The target is part of an ATP-dependent helicase from an uncultured Alistipes species. The site of interest spans one face of a helix, the strands beside it and the adjoining loops, and it presents a mixture of nonpolar, polar and charged side chains.

Target sequence: MRLPTERYYEEEGRAELTPRDFGILMHRVFENAATTDEIYMAIEAMTQDGVLDEKEAPRLRELVEKALADPVTAEWFGGRWQVVRNENEIILPGSGTTRRPDRVMTDGERAVVVDYKFGDRETARHRKQIREYLRLLRQMGYTRTEGYLWYVRLGRTERVEEKED

The starting design is a minibinder of 68 residues: QKVALNKENFRDLIFFFLDRYGGDFDKEEFSELLKNFDNFSQEEKEAVREFLLELFLAFMKKESEEFQ

Predicted structure:
Amino acid sequence: MRLPTERYYEEEGRAELTPRDFGILMHRVFENAATTDEIYMAIEAMTQDGVLDEKEAPRLRELVEKALADPVTAEWFGGRWQVVRNENEIILPGSGTTRRPDRVMTDGERAVVVDYKFGDRETARHRKQIREYLRLLRQMGYTRTEGYLWYVRLGRTERVEEKED
Amino acid sequence: QKVALNKENFRDLIFFFLDRYGGDFDKEEFSELLKNFDNFSQEEKEAVREFLLELFLAFMKKESEEFQ
């Protein structure tokens, strides 16, 4: 037995990005981008390649603009870092293997790690992972270390301290 | 800026990363490098820190691959 009502309603109501589709598209946007300009270039490229529908592109651009309106996030993409390293693999929730930050940036004695959260739920495991990264970076000799959870859809950042208060 | 990487942390980080992933490296060459660490210029210490950063990123990438 087919489920035509389920398929029929999905076709009738399509036009909005699902939370899963949003996360996939945003990872694609950020995975190779070091700067704000490169983020917008990625959105344009994804539209030209057919990965991003022309109807979806304005929505995605608006979300990115909102997320980068915060001075904290704008600095991460401001183009002044000596080193920027982005991870281009999606870390699946619940795998128990999320030891990779999505972005690492260094400049002199400063090192910043960022983990992107495209939903609005956080876990203690992600904070513990970032604390471990901060400890390792400090051992390497970076004396100014910062760690963040970035809730991109919400436009919110949460700073993670190396030692829980 | 003076790089705040000391000899003991350099040694500990190398062994931490290699213990996790068992990379090929020349133990004798590393031993000589470690022996001379206190004589490194700041530029050489920066290069060592960048090398450690690449190990850090490789360590994290390899962990992800093993659990996929």

Every structure and binding verdict here is computed, and none is measured.

At the start, the binder's third helix supplies most of the interface. Its Leu52, Phe56, Leu57 and Met60 lie across a patch that includes target Val104, Tyr133, Leu136 and Met140, while its Arg49 and Glu54 form salt bridges with target Glu109 and Arg85. The binder's opening loop and first helix gather around target Gln139, Met140 and Gly141. Each step makes one or more substitutions in the best design so far and is judged against that design.

For the first step, N9Q, the predicted binding verdict is strongly unfavorable. Asn9, in the binder's first helix, rests against target Gln139. Glutamine keeps the amide and adds a methylene, yet it only grazes Gln139, and binder Ala4 loses its contact with target Gly141. The longer side chain probably carries the amide past the place where it fits.

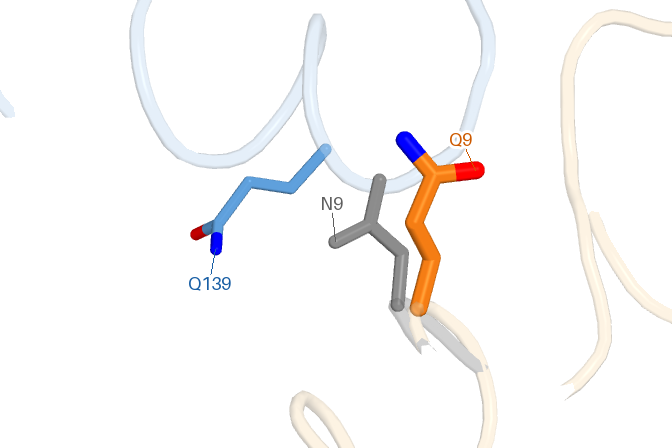
N9Q beside target Gln139, with the old side chain in gray, the new one in orange and the target in blue. These views use one predicted model apiece and draw its polar contacts as dashes; the description keeps to bonds found in a majority of the models.

With R49I and E54Y in the third helix, the design is likely a far poorer binder than the start. Binder Arg49 pairs with target Glu109 and hydrogen-bonds to the backbone at Gly108 and Gly141, while binder Glu54 pairs with target Arg85. Both charges disappear, and isoleucine has no side-chain group for hydrogen bonding. The variant cannot be placed reliably on the target, and the share of each substitution is unknown.

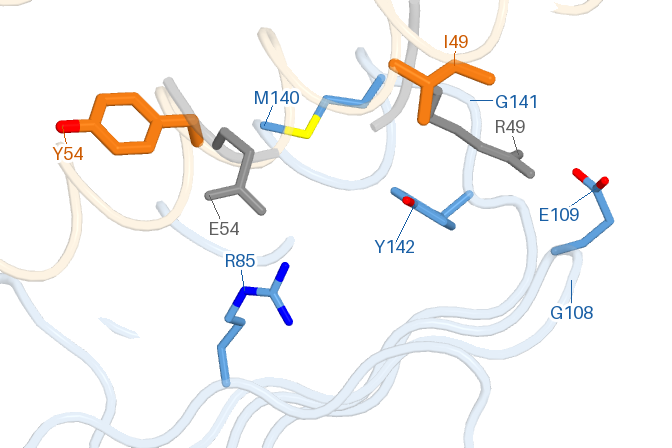
R49I and E54Y, overlaid on the earlier pose, with target Arg85, Gly108, Glu109 and Gly141.

The combination of L5I, L53V and S64A is expected to weaken the complex greatly. Beforehand, Leu5 in the binder's opening loop touches target Met140. In the third helix, Leu53 sits loosely over a patch including target Val83, Val104 and Met140, and Ser64 meets target Arg100. No dependable binding mode emerges afterward. Replacing the leucines with β-branched residues may spoil the fit, though this step alone cannot assign the loss.

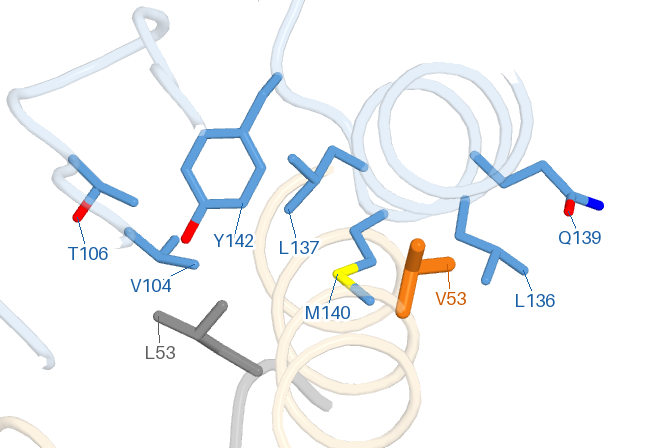
L53V, overlaid on the earlier pose, with target Val104, Thr106, Leu137, Met140 and Tyr142.

Under S64A alone, the predicted affinity moves upward. Where the serine touched target Arg100, the alanine lies against Thr98 and Arg99 of the same target loop, and binder Leu57 gains a contact with Arg100. Alanine favors a helix and has no hydroxyl to desolvate, either of which could help. S64A is carried forward, and its success suggests that the preceding loss came from one or both leucine substitutions.

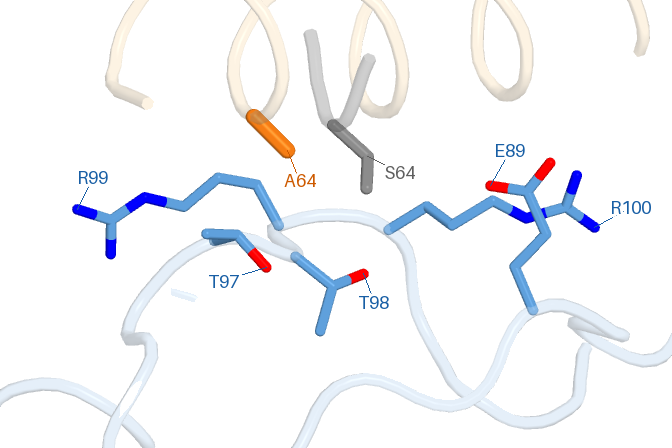
S64A with target Glu89, Thr97, Thr98, Arg99 and Arg100.

Swap in L13A, F16L and F17N, and the design is modelled as a much weaker binder. These first-helix residues cover the target helix: Leu13 meets target Gln139 and Met140, Phe16 meets Leu136, and Phe17 meets Met140. All the replacements are smaller and one is polar, and the variant finds no convincing position. Lost nonpolar cover is a plausible cause, as is a less stable binder fold.

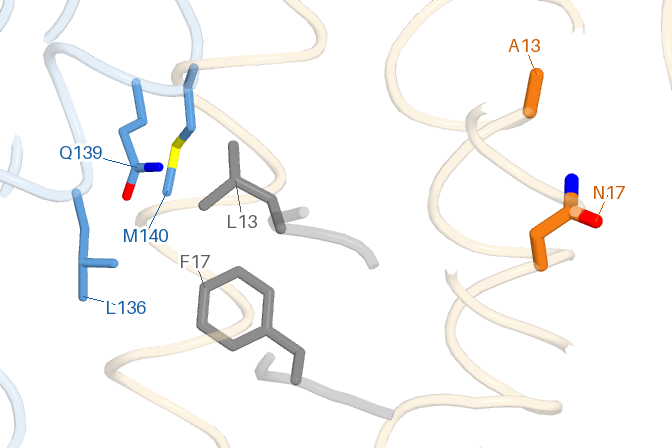
L13A and F17N, overlaid on the earlier pose, with target Leu136, Gln139 and Met140.

N9Q returns, now in the design carrying Ala64, and the computed call is far worse. Binder Gln9 merely brushes target Arg138 and Gln139. Elsewhere, binder Lys61 gains a contact with target Glu89, while binder Phe17 leaves target Met140. The same result in two backgrounds supports the inference that this position is sensitive to side-chain length.

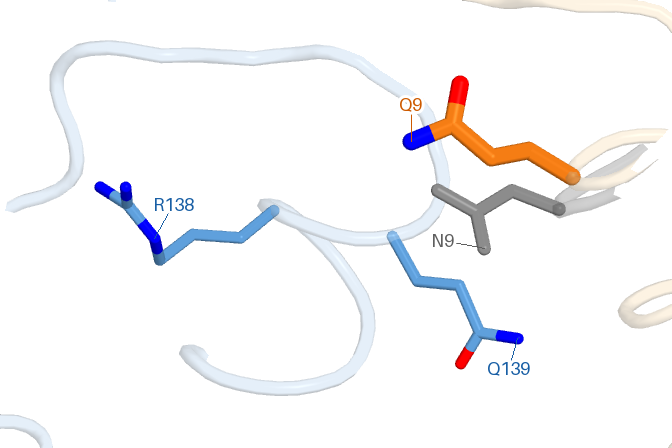
N9Q with target Arg138 and Gln139.

For A4R, F56Y and L57E together, the predicted verdict is strongly unfavorable. In the best design so far, binder Ala4 touches target Gly141, Phe56 nestles among target Pro101, Tyr133, Leu136 and Met140, and Leu57 lies along target Arg85 and Arg100. Glutamate might seem a natural partner for those arginines, but the variant has no trustworthy pose. Burying a hydroxyl and a carboxylate may cost more than any new pairing repays, and the part played by binder Arg4 is unresolved.

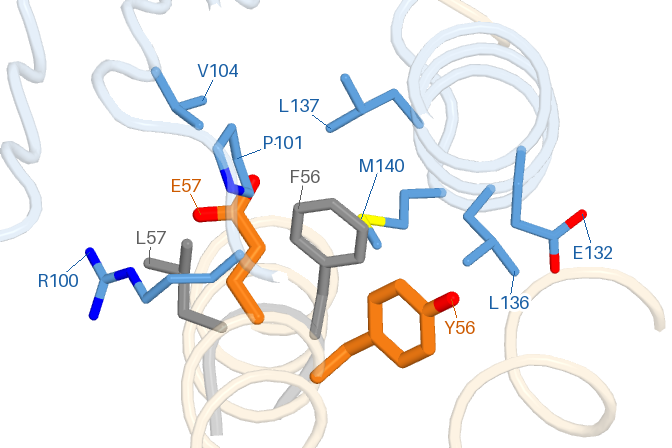
F56Y and L57E, overlaid on the earlier pose, with target Arg100, Pro101, Val104, Leu136 and Met140.

With F56Y, L57A and E65Q in the third helix, the design is predicted to bind far more poorly. Binder Glu65 has no lasting contact with the target, so suspicion falls on the other positions, where tyrosine brings a hydroxyl into largely nonpolar surroundings and alanine removes most of the leucine side chain. Again the complex is poorly defined. F56Y is common to this step and the previous one, but neither isolates it.

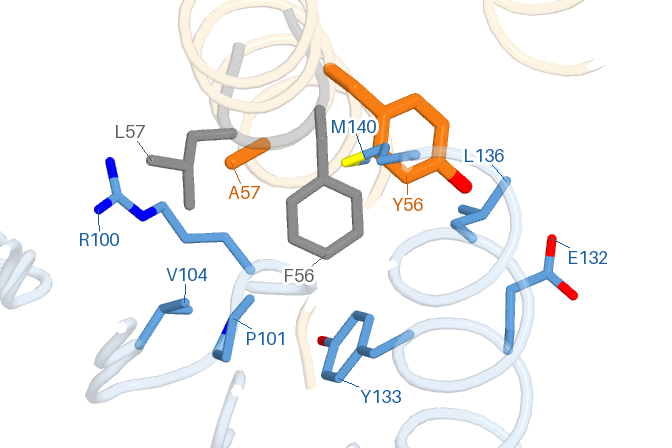
F56Y and L57A, overlaid on the earlier pose, with target Arg100, Pro101, Tyr133, Leu136 and Met140.

The single substitution A64V is expected to weaken the complex sharply. Binder Ala64 fits against target Thr98 and Arg99, whereas valine only skims target Ile91, and binder Leu57 loses target Arg100. Valine is bulkier and less comfortable in a helix. Since alanine outperforms both serine and valine, small size combined with helix preference seems to matter more here than hydrophobicity.

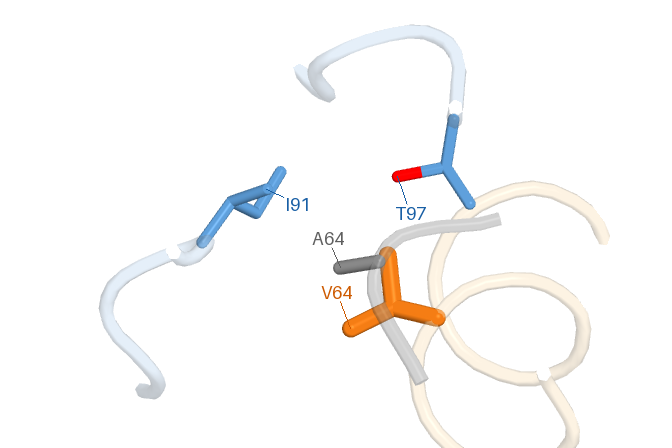
A64V, with the old binder overlaid on the new pose, near target Ile91 and Thr97.

Under E46K and L57F, both in the third helix, the computed affinity rises. Binder Phe57 keeps the leucine's contact with target Arg85 and covers Val83 and Val104 on the target strands. Its neighbors settle in too, with Leu53 now against target Val83 and Met140, and Phe56 reaching target Leu137. Some contacts lapse, including binder Phe17 with target Met140 and binder Ala64 with target Thr98. Position 46 has no stable target partner before or after, so the larger ring is the likelier source of the gain, although the charge reversal may contribute. Both substitutions are kept.

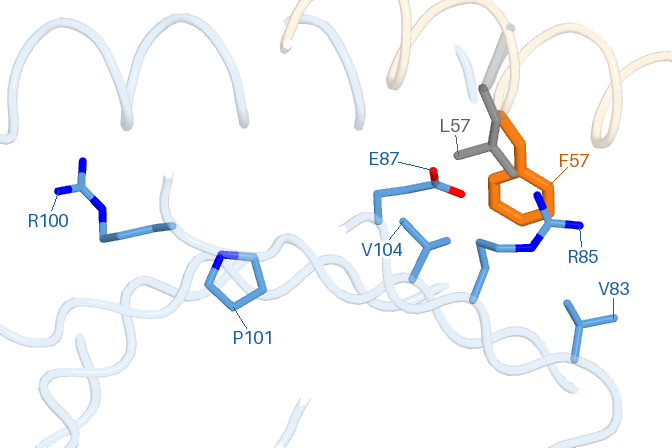
L57F with target Val83, Arg85, Arg100 and Val104.

Swap in L5F, and the prediction is a much weaker binder. Leu5, in the binder's opening loop, leans on target Met140, and with phenylalanine there the binder has no well-defined placement. Both side chains are nonpolar, so shape is the probable difficulty. A broad, rigid ring may not fit where binder Leu13, Leu52 and others already crowd around the same methionine.

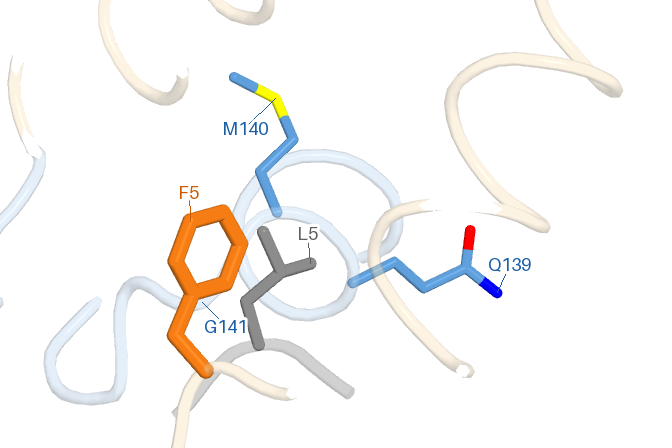
L5F with target Gln139, Met140 and Gly141.

For A4H, N9Q and A58M, the computed call is far worse. Binder His4 gives up the alanine's contact with target Gly141 but hydrogen-bonds to target Glu109 and touches Thr143. Binder Gln9 loses the hydrogen bond that Asn9 makes in this design to the backbone of target Gln139, and position 58 in the third helix stays clear of the target. Binder Leu53 and Phe57 also lift away from target Val83. Given its showing as a single substitution, N9Q is the leading suspect.

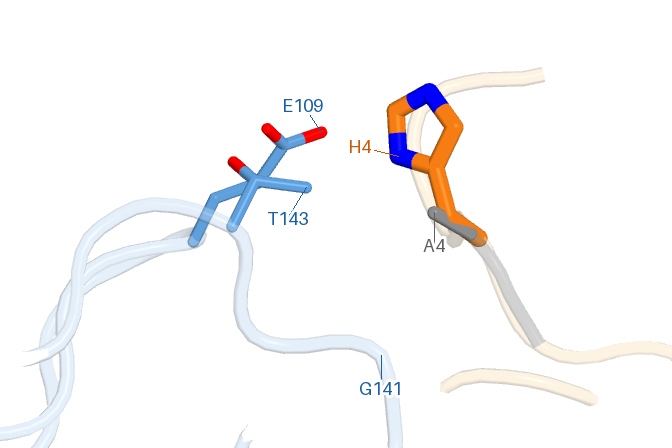
A4H with target Glu109, Gly141 and Thr143.

With A4H, R49Q and K61D in the binder, the prediction is better binding than the best design so far. His4 hydrogen-bonds to target Glu109 and lies against Gly141 and Thr143. Binder Gln49 gives up the arginine's salt bridge to Glu109 and its backbone bonds, but it hydrogen-bonds to the backbone of target Met140 and stays against Tyr142. Farther along the third helix, Lys61 had scarcely reached target Glu87, whereas Asp61 forms salt bridges with target Arg85 and Arg100, despite the like charge of Glu87 nearby.

Other polar contacts rearrange as well. Binder Lys46 and Glu63 gain hydrogen bonds to target Gln82 and Tyr133, respectively, while binder Glu54 loses its bridge to target Arg85 and binder Ala64 leaves target Arg99. The original salt bridges thus appear replaceable when other residues take up their partners. All three substitutions are carried forward, and the gain belongs to the set.

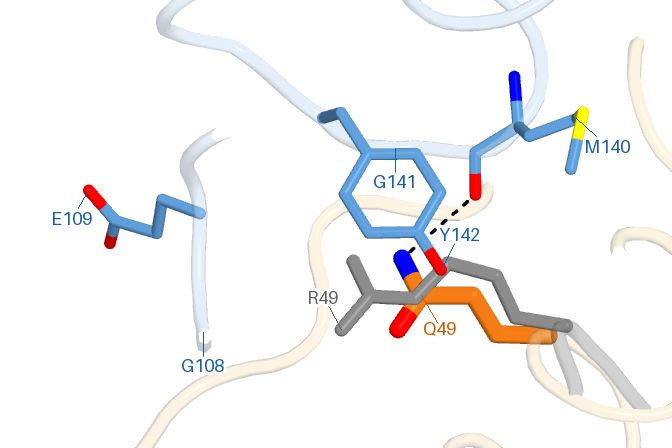
R49Q with target Gly108, Glu109, Met140, Gly141 and Tyr142.

The combination of L52A, F59Y and E63G is expected to weaken the complex severely. Each alters a third-helix contact: Leu52 with target Met140, Phe59 with target Tyr133 and Leu136, and Glu63 with Tyr133 through a hydrogen bond. Glycine removes a negative charge near target Glu132, but it also removes that bond and tends to loosen a helix. The variant's placement is too uncertain to separate this from the lost leucine or the added hydroxyl.

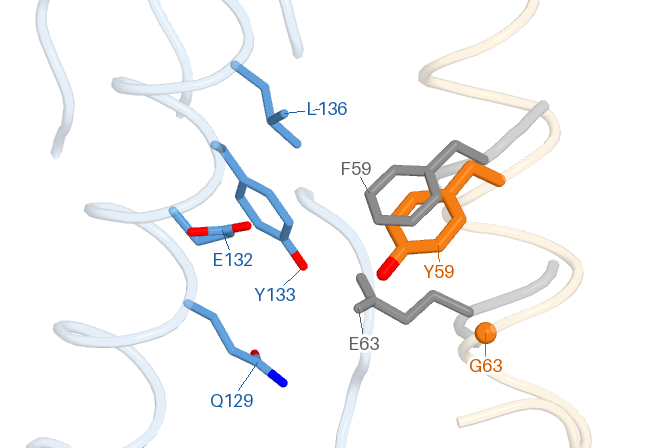
F59Y and E63G with target Gln129, Glu132, Tyr133 and Leu136.

Under F57D, M60D and D61E, the predicted affinity falls steeply. Binder Phe57 and Met60 both cover target Val104, and they also touch target Arg85 and Arg100, respectively, the arginines that pair with binder Asp61. No credible pose remains after the change. The aspartates probably put charge where nonpolar cover is needed, even with arginines close by. The effect of lengthening residue 61 cannot be read separately.

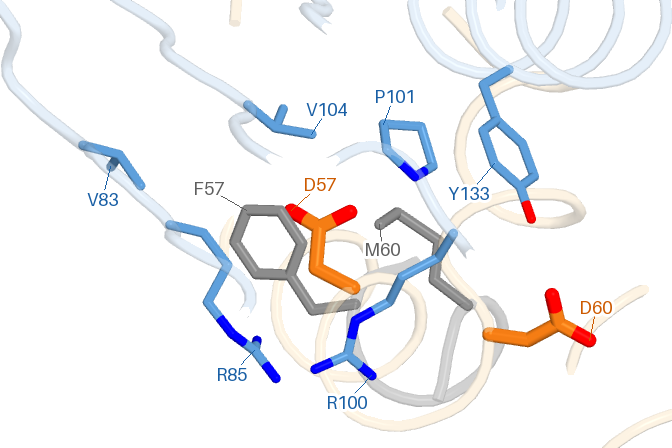
F57D and M60D, overlaid on the earlier pose, with target Val83, Arg85, Arg100, Val104 and Tyr133.

Swap in L13S, I14L and S31D, and the modelled binder ends up weaker. Leu13 lies against target Gln139 and Met140, which the short, polar serine hardly reaches. Binder positions 14 and 31, in the first and second helices, make no regular target contact in either form. Binder Phe17 regains target Met140, but His4 and Asn9 lose their hydrogen bonds to the target. This suggests that Leu13 helps hold the nearby polar contacts in place, though indirect effects of the other substitutions remain possible.

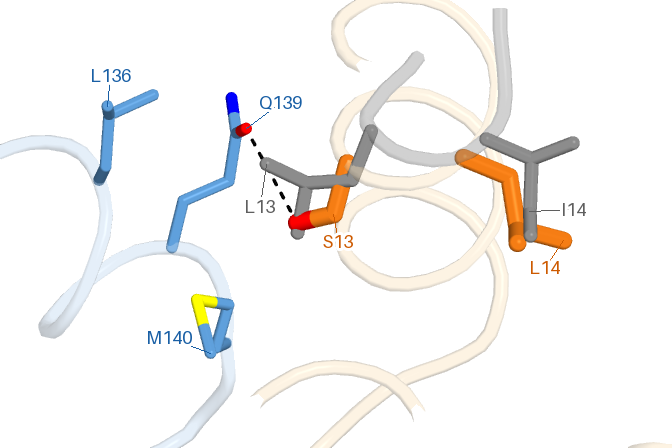
L13S and I14L with target Leu136, Gln139 and Met140.

For F16W, F17K and L52Y, the computed call is far worse. Binder Trp16 loses the phenylalanine's contact with target Leu136, position 17 stays off the target, and Tyr52 keeps target Met140 while adding Tyr142. The whole binder shifts, bringing its Gln49 and Glu50 against target Val83 and separating its Leu5 and Asn9 from target Met140 and Gln139. The larger side chains may push the binder out of register, and the new contacts apparently do not compensate.

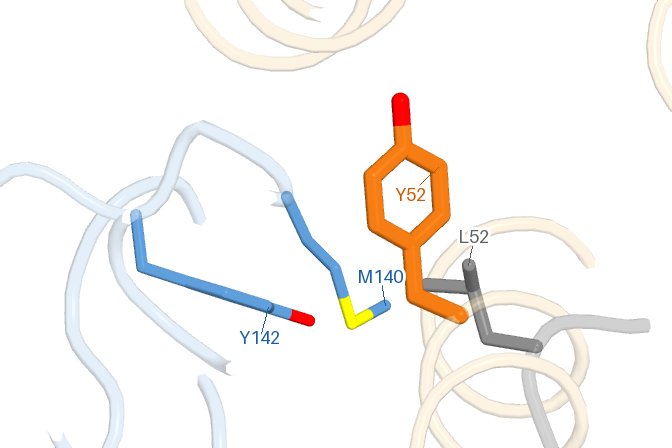
L52Y, with the old binder overlaid on the new pose, near target Met140 and Tyr142.

For N6T and L18T, the predicted binding verdict is neutral. Neither position 6 in the binder's opening loop nor position 18 in its first helix holds a contact with the target before or after, which is consistent with so little change. These substitutions are not kept.

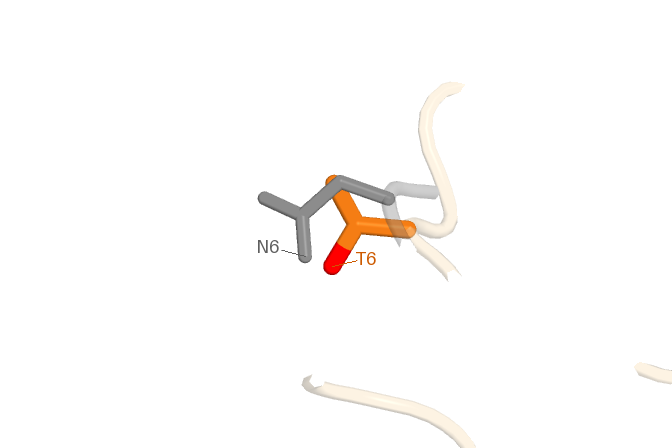
N6T in the binder, with no target residue near enough to be drawn.

The best design overall carries A4H, E46K, R49Q, L57F, K61D and S64A. It is predicted to bind far better than the start, and its interface is modelled with confidence.

Its sequence is: QKVHLNKENFRDLIFFFLDRYGGDFDKEEFSELLKNFDNFSQEEKKAVQEFLLELFFAFMDKEAEEFQ

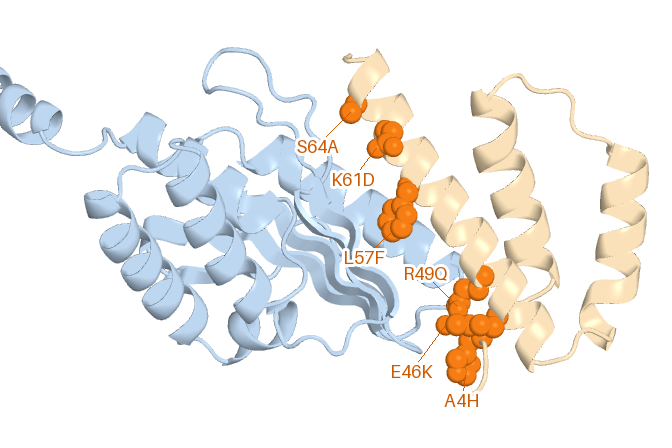
The whole final complex, with the target in pale blue, the binder in pale orange and the side chains that differ from the start as orange spheres.

The predictions favor a binder that lays a continuous nonpolar surface over target Tyr133, Leu136 and Met140 and extends it to Val83 and Val104 on the strands. Binder Leu5, Leu13, Leu52, Leu53 and Phe56 surround the methionine, Phe16 and Phe59 cover the helix beside it, and Phe57 and Met60 reach the strands. Phenylalanine is the best-supported choice at binder position 57, and alanine is preferred at position 64.

Around this center, the predictions favor polar side chains of suitable reach. Binder Asn9 and Gln49 bond to the target backbone at Gln139 and Met140, His4 serves target Glu109, and Asp61 pairs with target Arg85 and Arg100. Binder Lys46 and Glu63 add hydrogen bonds to target Gln82 and Tyr133. Of these polar choices, only Asn9 is tested in isolation.

The clearest things to avoid in the binder are glutamine at position 9, phenylalanine at 5 and valine at 64, each a modest enlargement with a large predicted cost. The grouped substitutions also argue, less directly, against acidic residues at 57 and 60, tyrosine at 52, 56 or 59, and smaller or more polar replacements for the leucines around target Met140.